# Mutating a nanobody against a CsgH-like protein

Target, a CsgH-like domain-containing protein from an unclassified Methylobacterium: MPTIDLPAAGPATCIVVESRSLDGARIAVRITTSEALSGRYSLQVRKSDAAGSAVMEQAGGFATGAGETRGFGQVLVSVAPAGELVLDARIAFNGTTVRCGHQRTDSL

Starting binder, a 113-residue nanobody: EVQLVESGGGVVQPGGSLRLSCVASRISSLSVIMAWYRQTPGNQRDWLATIIGERHTLYADSVKGRFTVSRDNAKNTVYLQMNSLRPEDTALYYCRDQYNDYWGQGTLVTVSS

Predicted starting complex, target first:
Amino acid sequence: MPTIDLPAAGPATCIVVESRSLDGARIAVRITTSEALSGRYSLQVRKSDAAGSAVMEQAGGFATGAGETRGFGQVLVSVAPAGELVLDARIAFNGTTVRCGHQRTDSL
Amino acid sequence: EVQLVESGGGVVQPGGSLRLSCVASRISSLSVIMAWYRQTPGNQRDWLATIIGERHTLYADSVKGRFTVSRDNAKNTVYLQMNSLRPEDTALYYCRDQYNDYWGQGTLVTVSS
Repeated sequence: MPTIDLPAAGPATCIVVESRSLDGARIAVRITTSEALSGRYSLQVRKSDAAGSAVMEQAGGFATGAGETRGFGQVLVSVAPAGELVLDARIAFNGTTVRCGHQRTDSL
Repeated sequence: EVQLVESGGGVVQPGGSLRLSCVASRISSLSVIMAWYRQTPGNQRDWLATIIGERHTLYADSVKGRFTVSRDNAKNTVYLQMNSLRPEDTALYYCRDQYNDYWGQGTLVTVSS
């Protein structure tokens, strides 16, 4: 089980999911809350591979119900299987900002 | 396919405690996002608790302070420690892999005097 660096407990948490395949990567944010909440998310994806480097950014609103896990944002990245991605995802609500954890899966 | 099997349910008096277990099989490791739900007849499943990674936890207000979710990755097991049980906690309790969206079959908890 990969270790996830998450902030102290609160009403909301999130994880950025990196799904790798031979065609590249799909990056999305999954948000889970203990109560109905709305706020904003941000997602930055920095790519480095033999083809070069790039930064992709996405941001938007989110809304969830209590105990609900929902996906927000989607970045599709053309990256070699060995290429590196640096992910920074965050959510902001009620004056609080939480940095998302990171989960990678390989689909082959 | 992953298979989730809950256990530890039973009959307990009000004020009592139970620990539920959820064992995940047919996988090498537990999902990063695991949750507990409960359901009474004729109602939707109610979310109770989620554990993300090793220590990040979220709870529904109705169980906060009474229930504790934890995990043991070496045993591919998630636990729900239930304390100060009340008759309204009587329900079928489900484990859920919230990352992959799989459900267990449920374990029954009955709280009665």

The target site combines a strand surface, including Thr13, Ile15, Val17, Arg30, Thr32 and Gln103, with an N-terminal loop carrying Asp5 and Leu6. Numbering is sequential along each chain, not an antibody scheme.

Structures and effects here are computational: a prediction, not an assay, decides each outcome. Each step mutates the baseline, the best design so far.

## Step 1: L30P + S31T + I33D

The starting binder has no reliable pose, so these CDR1 residues have no known partners. The mutations roughly spare predicted affinity and are not kept. Asp33 forms a salt bridge with target Arg30 and touches Thr69, while Pro30 and Thr31 make no lasting contact.

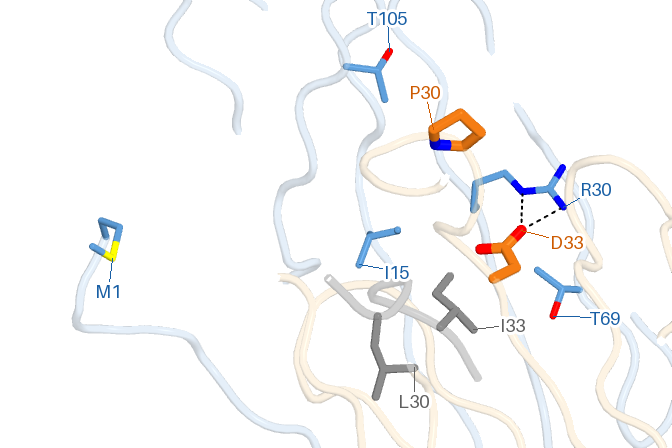
I33D and L30P with target Ile15, Arg30 and Thr69; old side chains are gray, new ones orange and target residues blue. Dashes in these pictures mark polar contacts in a single prediction; the text follows the consensus of the predictions, so the two can differ.

## Step 2: L58I + Y59F + Y99H

Leu58 and Tyr59 sit in CDR2 and Tyr99 in CDR3, all without assignable contacts. Predicted verdict: destabilizing for binding. The variant also lacks a dependable pose, and no single mutation can be blamed.

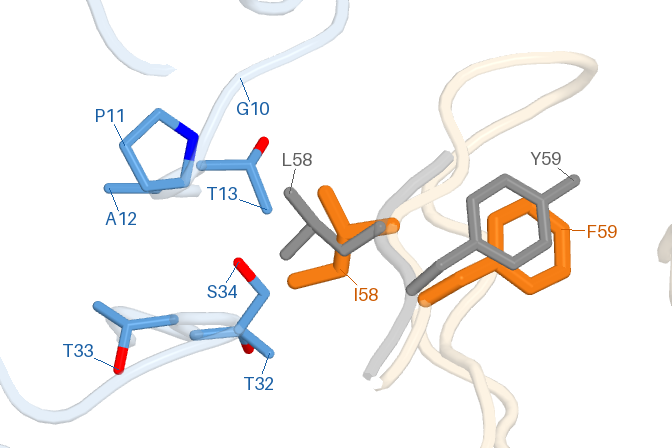
L58I and Y59F with target Pro11, Ala12, Thr13 and Thr32.

## Step 3: I52Y

CDR2 Ile52, its partners unknown, becomes a larger aromatic residue. Put simply, I52Y is predicted to make the binder stick less tightly. Bulk may be the problem, but no trustworthy pose confirms this.

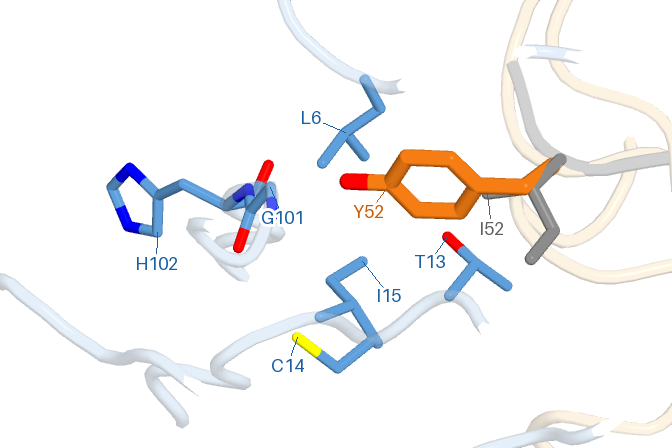
I52Y with target Leu6, Thr13 and Ile15.

## Step 4: Y99R

The ring of Tyr99, still unplaced, gives way to a flexible, positively charged side chain. Under Y99R, the interface is expected to weaken. Docking stays uncertain, leaving the cause open.

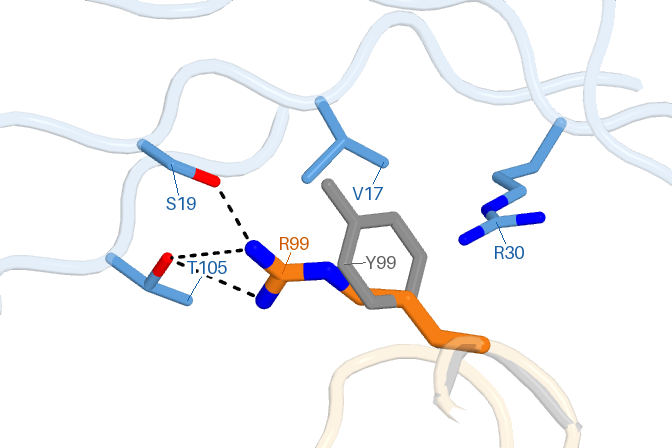
Y99R with target Val17, Arg30 and Thr105, the old binder laid onto the new pose.

## Step 5: I33V + T57S

Ile33 and CDR2 Thr57, neither with defined contacts, each lose a methyl group. The pair reads as a loss for predicted binding. No reliable contacts explain it.

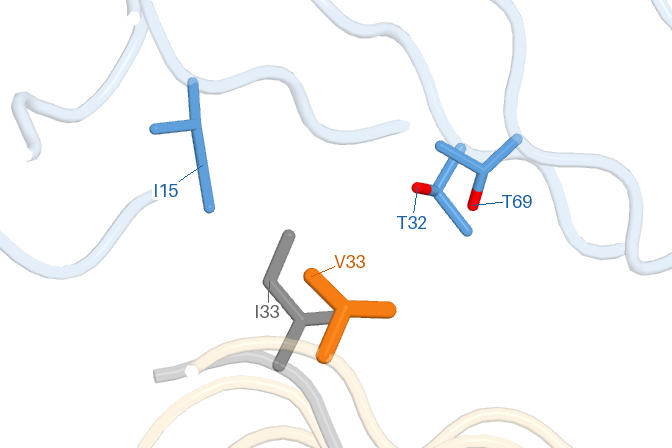
I33V with target Ile15, Thr32 and Thr69.

## Step 6: L30I + S31N

Leu30 changes its branching and Ser31 becomes an amide; neither has established partners. With these mutations in the binder, computed affinity roughly holds, and the baseline stays. Neither new residue steadily touches the target, which may explain the tolerance.

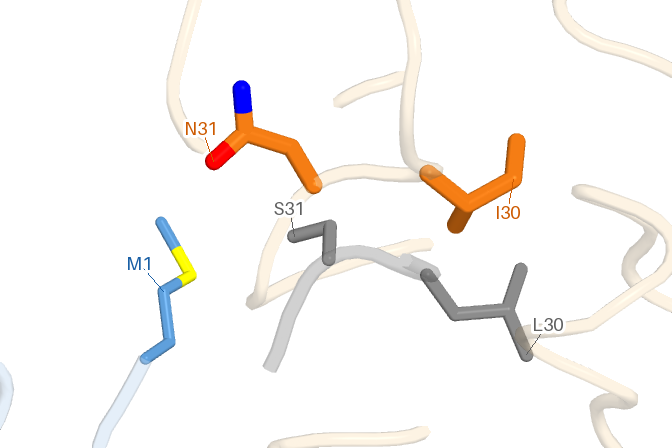
L30I and S31N with target Met1.

## Step 7: V32N

CDR1 Val32, also unplaced, turns from hydrophobic to polar. The mutation compromises predicted affinity. A nonpolar side chain may matter here, though the pose is too uncertain to show why.

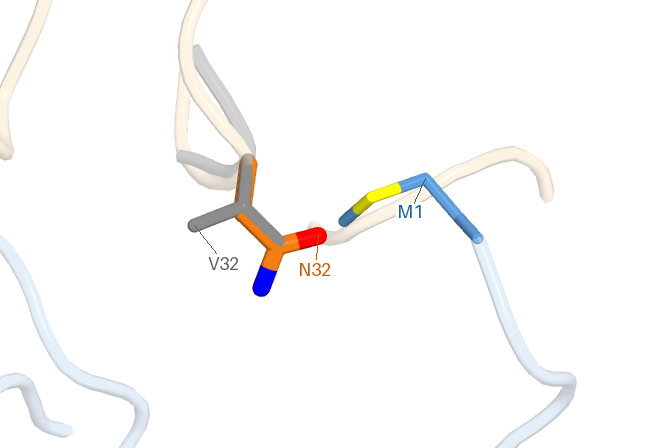
V32N with target Met1, the old binder laid onto the new pose.

## Step 8: L30Y + S31V + Y99Q

Leu30 and Ser31 grow while Tyr99 loses its ring, all from undefined contacts. The computed verdict is weaker binding. No clear pose emerges, but the result echoes the earlier polar replacements of Tyr99.

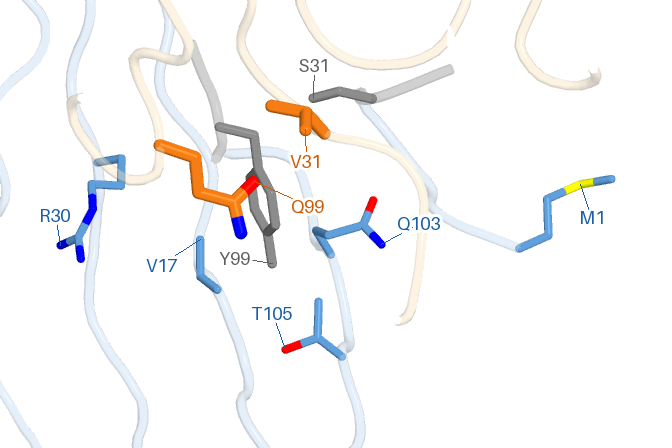
Y99Q and S31V with target Val17, Arg30 and Gln103.

## Step 9: V32N + H56V + L58I

V32N returns alongside mutations of CDR2 His56 and Leu58, whose partners are unknown. The binder is predicted to hold less tightly. Its placement remains unresolved, and V32N alone could account for the loss.

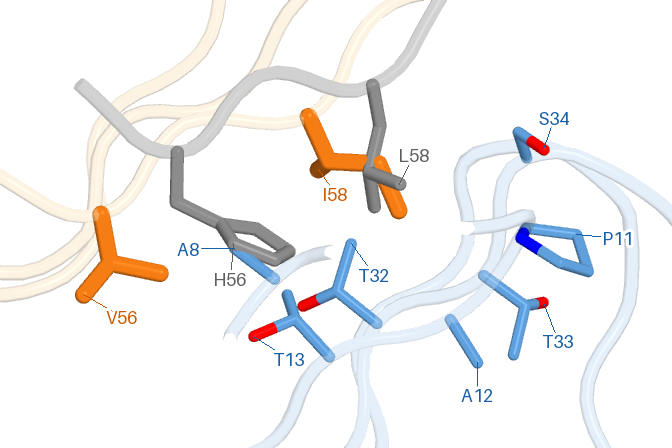
L58I and H56V with target Ala8, Pro11, Thr13 and Thr32.

## Step 10: I52S

The baseline is still the starting binder, and its unplaced Ile52 becomes small and polar. Under I52S, the modelled interface becomes far stronger, making this the new baseline. A credible pose appears, with Ser52 only grazing target Thr13 and Ile15. Relief of crowding therefore seems likelier than a strong contact from serine itself.

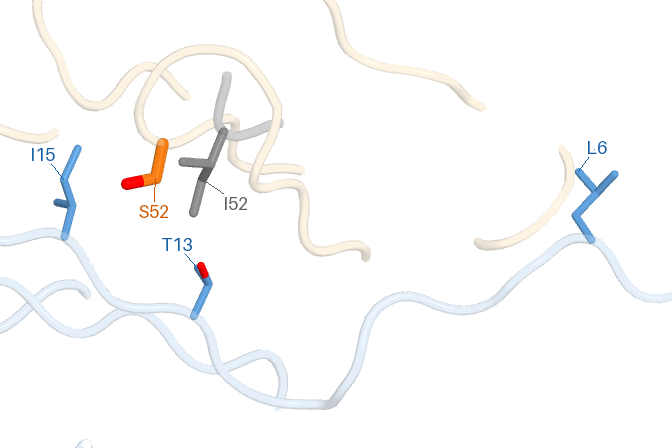
I52S with target Leu6, Thr13 and Ile15.

## Step 11: V32N + I33F + H56T

In the baseline, Val32 rests on target Gln103, Ile33 lies against target Ile15 and Arg30, and His56 hydrogen-bonds to target Thr13. The combination amounts to a large loss for predicted binding. The defined pose disappears, plausibly because several contacting residues change shape or polarity together.

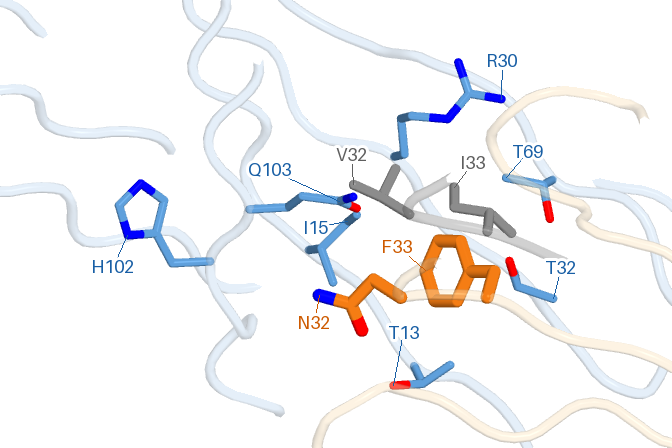
I33F and V32N with target Ile15, Arg30 and Gln103.

## Step 12: E54R + H56Y

CDR2 Glu54 has no stable partner, while His56 bonds to target Thr13. When both mutations go in, predicted affinity rises, and they join I52S in the baseline.

Arg54 hydrogen-bonds to the backbone of target Ser107 and leans on Leu108. Tyr56 gives up the Thr13 bond to lie against target Leu6 and Gly101. Arginine's reach, removal of a negative charge near target Asp5, and the larger ring could each help; their shares are not separated.

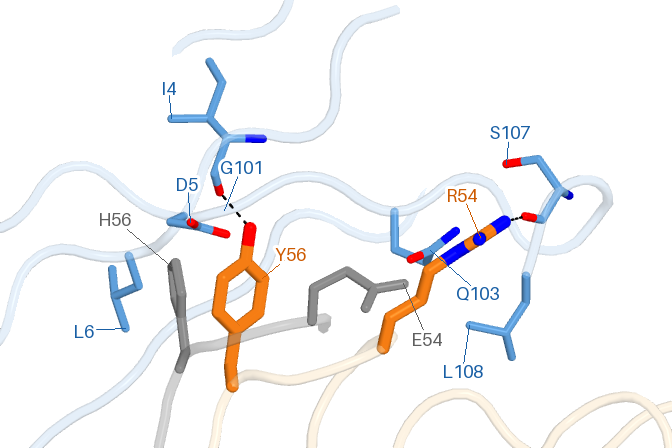
H56Y and E54R with target Leu6, Gly101, Ser107 and Leu108.

## Step 13: R54F + R55K + Y99L

Arg54 bonds to the target backbone, Arg55 forms a salt bridge with target Asp5, and Tyr99 covers target Val17 and Arg30. These mutations reduce predicted affinity. Phe54 touches target Gln103 and Leu108 without the hydrogen bond, Lys55 loses the bridge, and Leu99 retains only target Arg30. Any of these losses may contribute. Lysine keeps the charge but, being shorter, may not reach as arginine does.

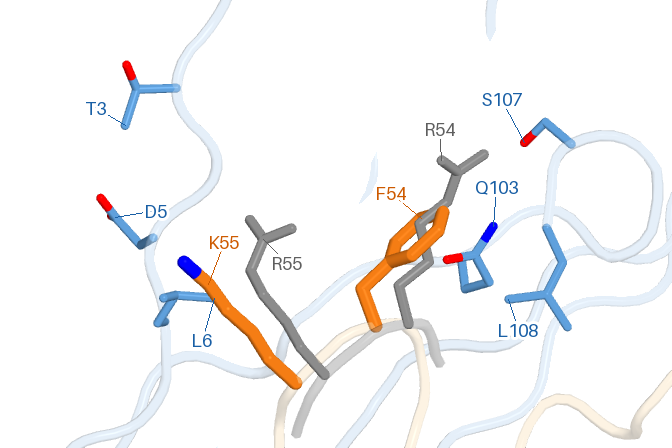
R54F and R55K with target Asp5, Gln103, Ser107 and Leu108.

## Step 14: I33L + S52A + Y56L

Ile33 contacts target Arg30, Ser52 meets target Ile15, and Tyr56 lies on target Leu6 and Gly101. The mutated binder is expected to stick about as before, so the baseline stands.

In a shifted pose, Leu33 meets target Ile15, Ala52 brushes target Leu6 and Thr13, and Leu56 sits on target Ala8 and Thr13. New contacts from binder Val32 and Arg54 may offset those lost by Thr50 and Leu58.

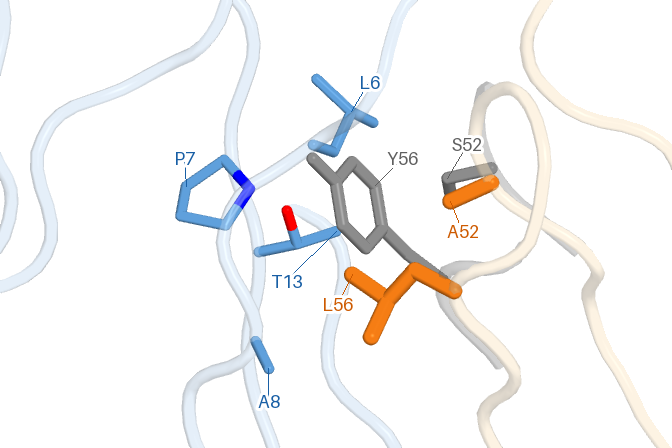
Y56L and S52A with target Leu6, Ala8 and Thr13, the old binder laid onto the new pose.

## Step 15: T50N + T57Q + L58W

In CDR2, Thr50 touches target Thr32, Thr57 skims target Thr13, and Leu58 nestles among target Pro11, Ala12, Thr13, Thr32 and Thr33. Put simply, the variant is predicted to bind far less tightly. It has no convincing pose. All three side chains grow, so crowding is a reasonable guess.

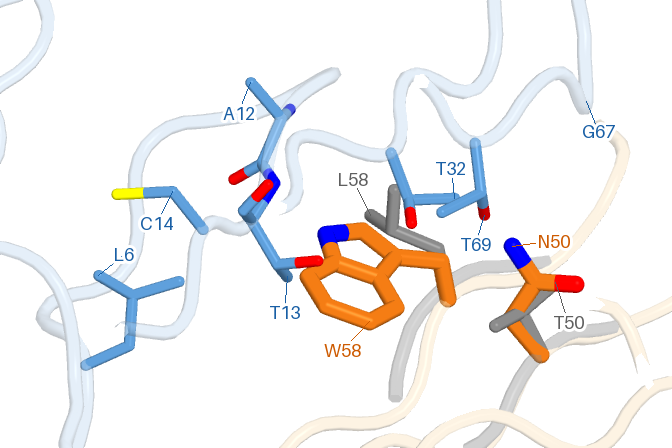
L58W and T50N with target Ala12, Thr13 and Thr32, the variant laid onto the baseline pose.

## Step 16: G53S

CDR2 Gly53 lightly contacts target Ile15, Gln103 and Leu108. Under G53S, the computed interface becomes much weaker. The binder no longer docks reliably, suggesting that there is no room for a side chain or that the loop needs glycine's backbone freedom.

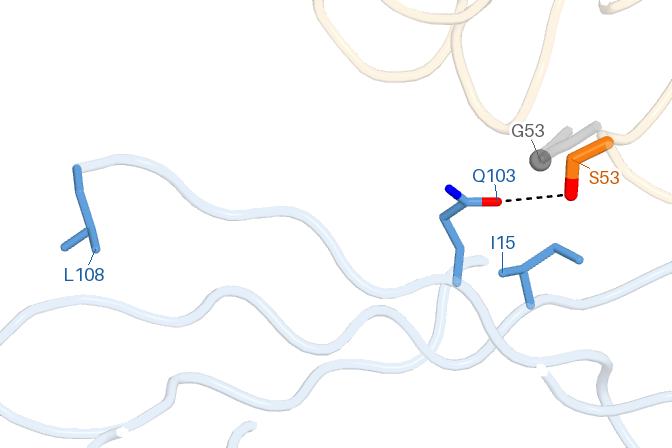
G53S with target Ile15, Gln103 and Leu108.

## Step 17: R55S + Y56H + Y99L

Arg55 pairs with target Asp5, Tyr56 contacts target Leu6 and Gly101, and Tyr99 contacts target Val17 and Arg30. This set is a heavy loss for predicted binding.

The pose moves and Ser55 scarcely reaches Asp5. His56 hydrogen-bonds to target Thr13 and the Ala12 backbone. Leu99 touches target Val17, Arg30 and Gln103, and its backbone bonds to Arg30. The added hydrogen bonds apparently cannot replace the salt bridge and tyrosine rings.

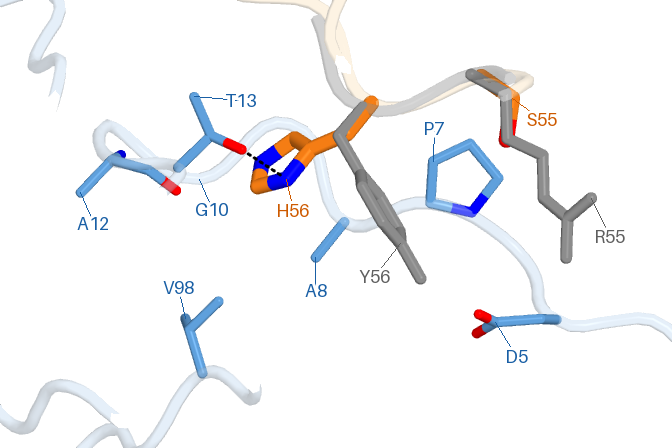
Y56H and R55S with target Asp5, Ala12 and Thr13, the old binder laid onto the new pose.

## Step 18: S28T + S52I

CDR1 Ser28 has no persistent contact, and Ser52 sits against target Ile15. With these mutations, predicted affinity falls sharply. Thr28 stays unengaged, while Ile52 meets target Thr13 and Thr32. The binder shifts, costing Tyr56 and Leu58 some of their packing. The restored isoleucine is the likelier cause, given step 10.

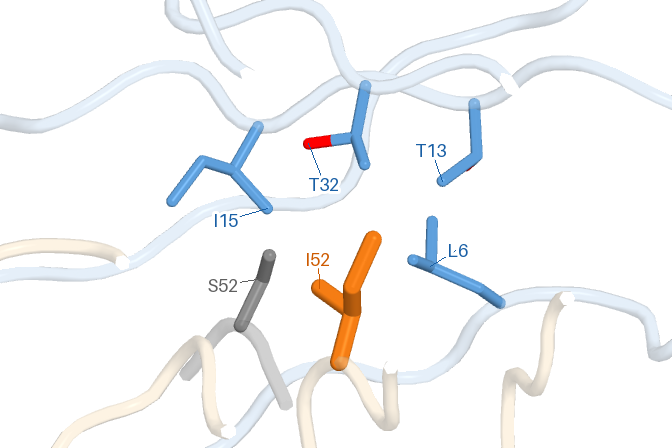
S52I with target Leu6, Thr13, Ile15 and Thr32.

## Step 19: S28T + S52I + Y99F

The same pair comes with removal of the hydroxyl from Tyr99, which lies on target Val17 and Arg30. The mutations boost predicted affinity and all enter the baseline.

The pose shifts, and Phe99 spreads across target Ile15, Val17, Arg30 and Thr105, its backbone hydrogen-bonding to Arg30. Ile52 contacts target Leu6 and Thr32, and Thr28 remains free. Only Y99F distinguishes this variant from step 18, so it accounts for the reversal. Without the hydroxyl, the ring may settle onto the hydrophobic patch in an orientation that accommodates Ile52.

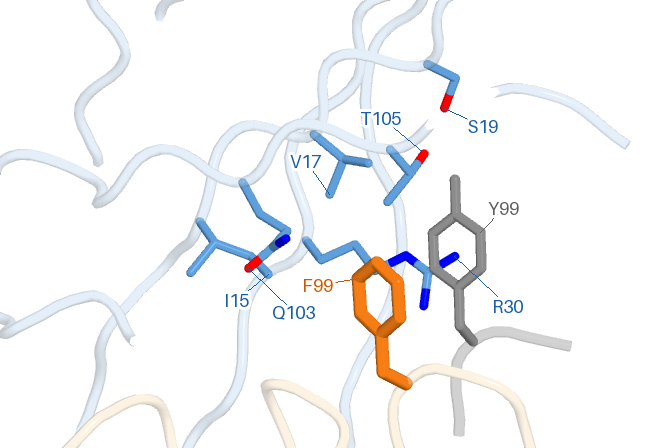
Y99F with target Ile15, Val17, Arg30 and Thr105.

## S28T + E54R + H56Y + Y99F

The step 19 design is the best overall, with far stronger predicted binding than the start. Position 52 is back to its original isoleucine.

Final sequence: EVQLVESGGGVVQPGGSLRLSCVASRITSLSVIMAWYRQTPGNQRDWLATIIGRRYTLYADSVKGRFTVSRDNAKNTVYLQMNSLRPEDTALYYCRDQFNDYWGQGTLVTVSS

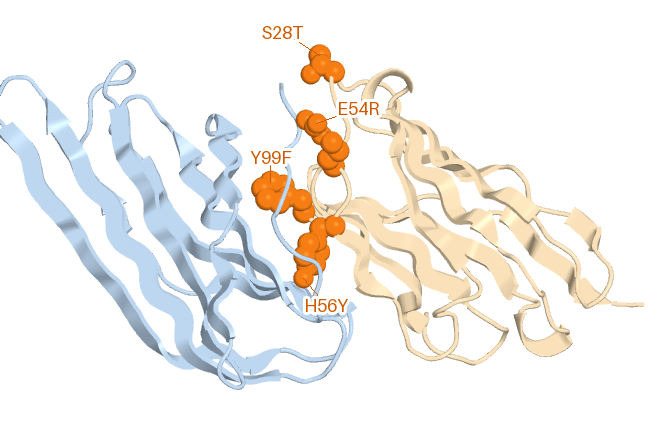
The whole final complex, with the target pale blue, the binder pale orange and side chains that differ from the start as orange spheres.

## What the target wants from a binder

Along the target's N-terminal loop, the predictions favor a CDR2 that combines charge with packing. Binder Arg55 pairs with target Asp5, and Arg54 now bonds to the backbone of target Thr3 and Ile4. Tyr56 offers a ring to target Leu6, Ala8, Ala9 and Thr13, and hydrogen bonds to the target backbone at Gly10 and Ala12.

Over the strands and their edges, they favor hydrophobic side chains: Phe99 on target Ile15 and Val17, supported by aliphatic Val32, Ile33 and Leu58 and framework Trp47. Binder Gln98 and Asn73 add hydrogen bonds to target Thr69 and Thr3, respectively. Position 52 depends on context, with serine favored alongside Tyr99 and isoleucine accommodated alongside Phe99.

The predictions argue against serine in place of Gly53, asparagine at 32, tyrosine at 52 and arginine at 99. Less directly, combined mutations warn against replacing Arg55, putting other polar residues or leucine at 99, or enlarging positions 50, 57 and 58 together.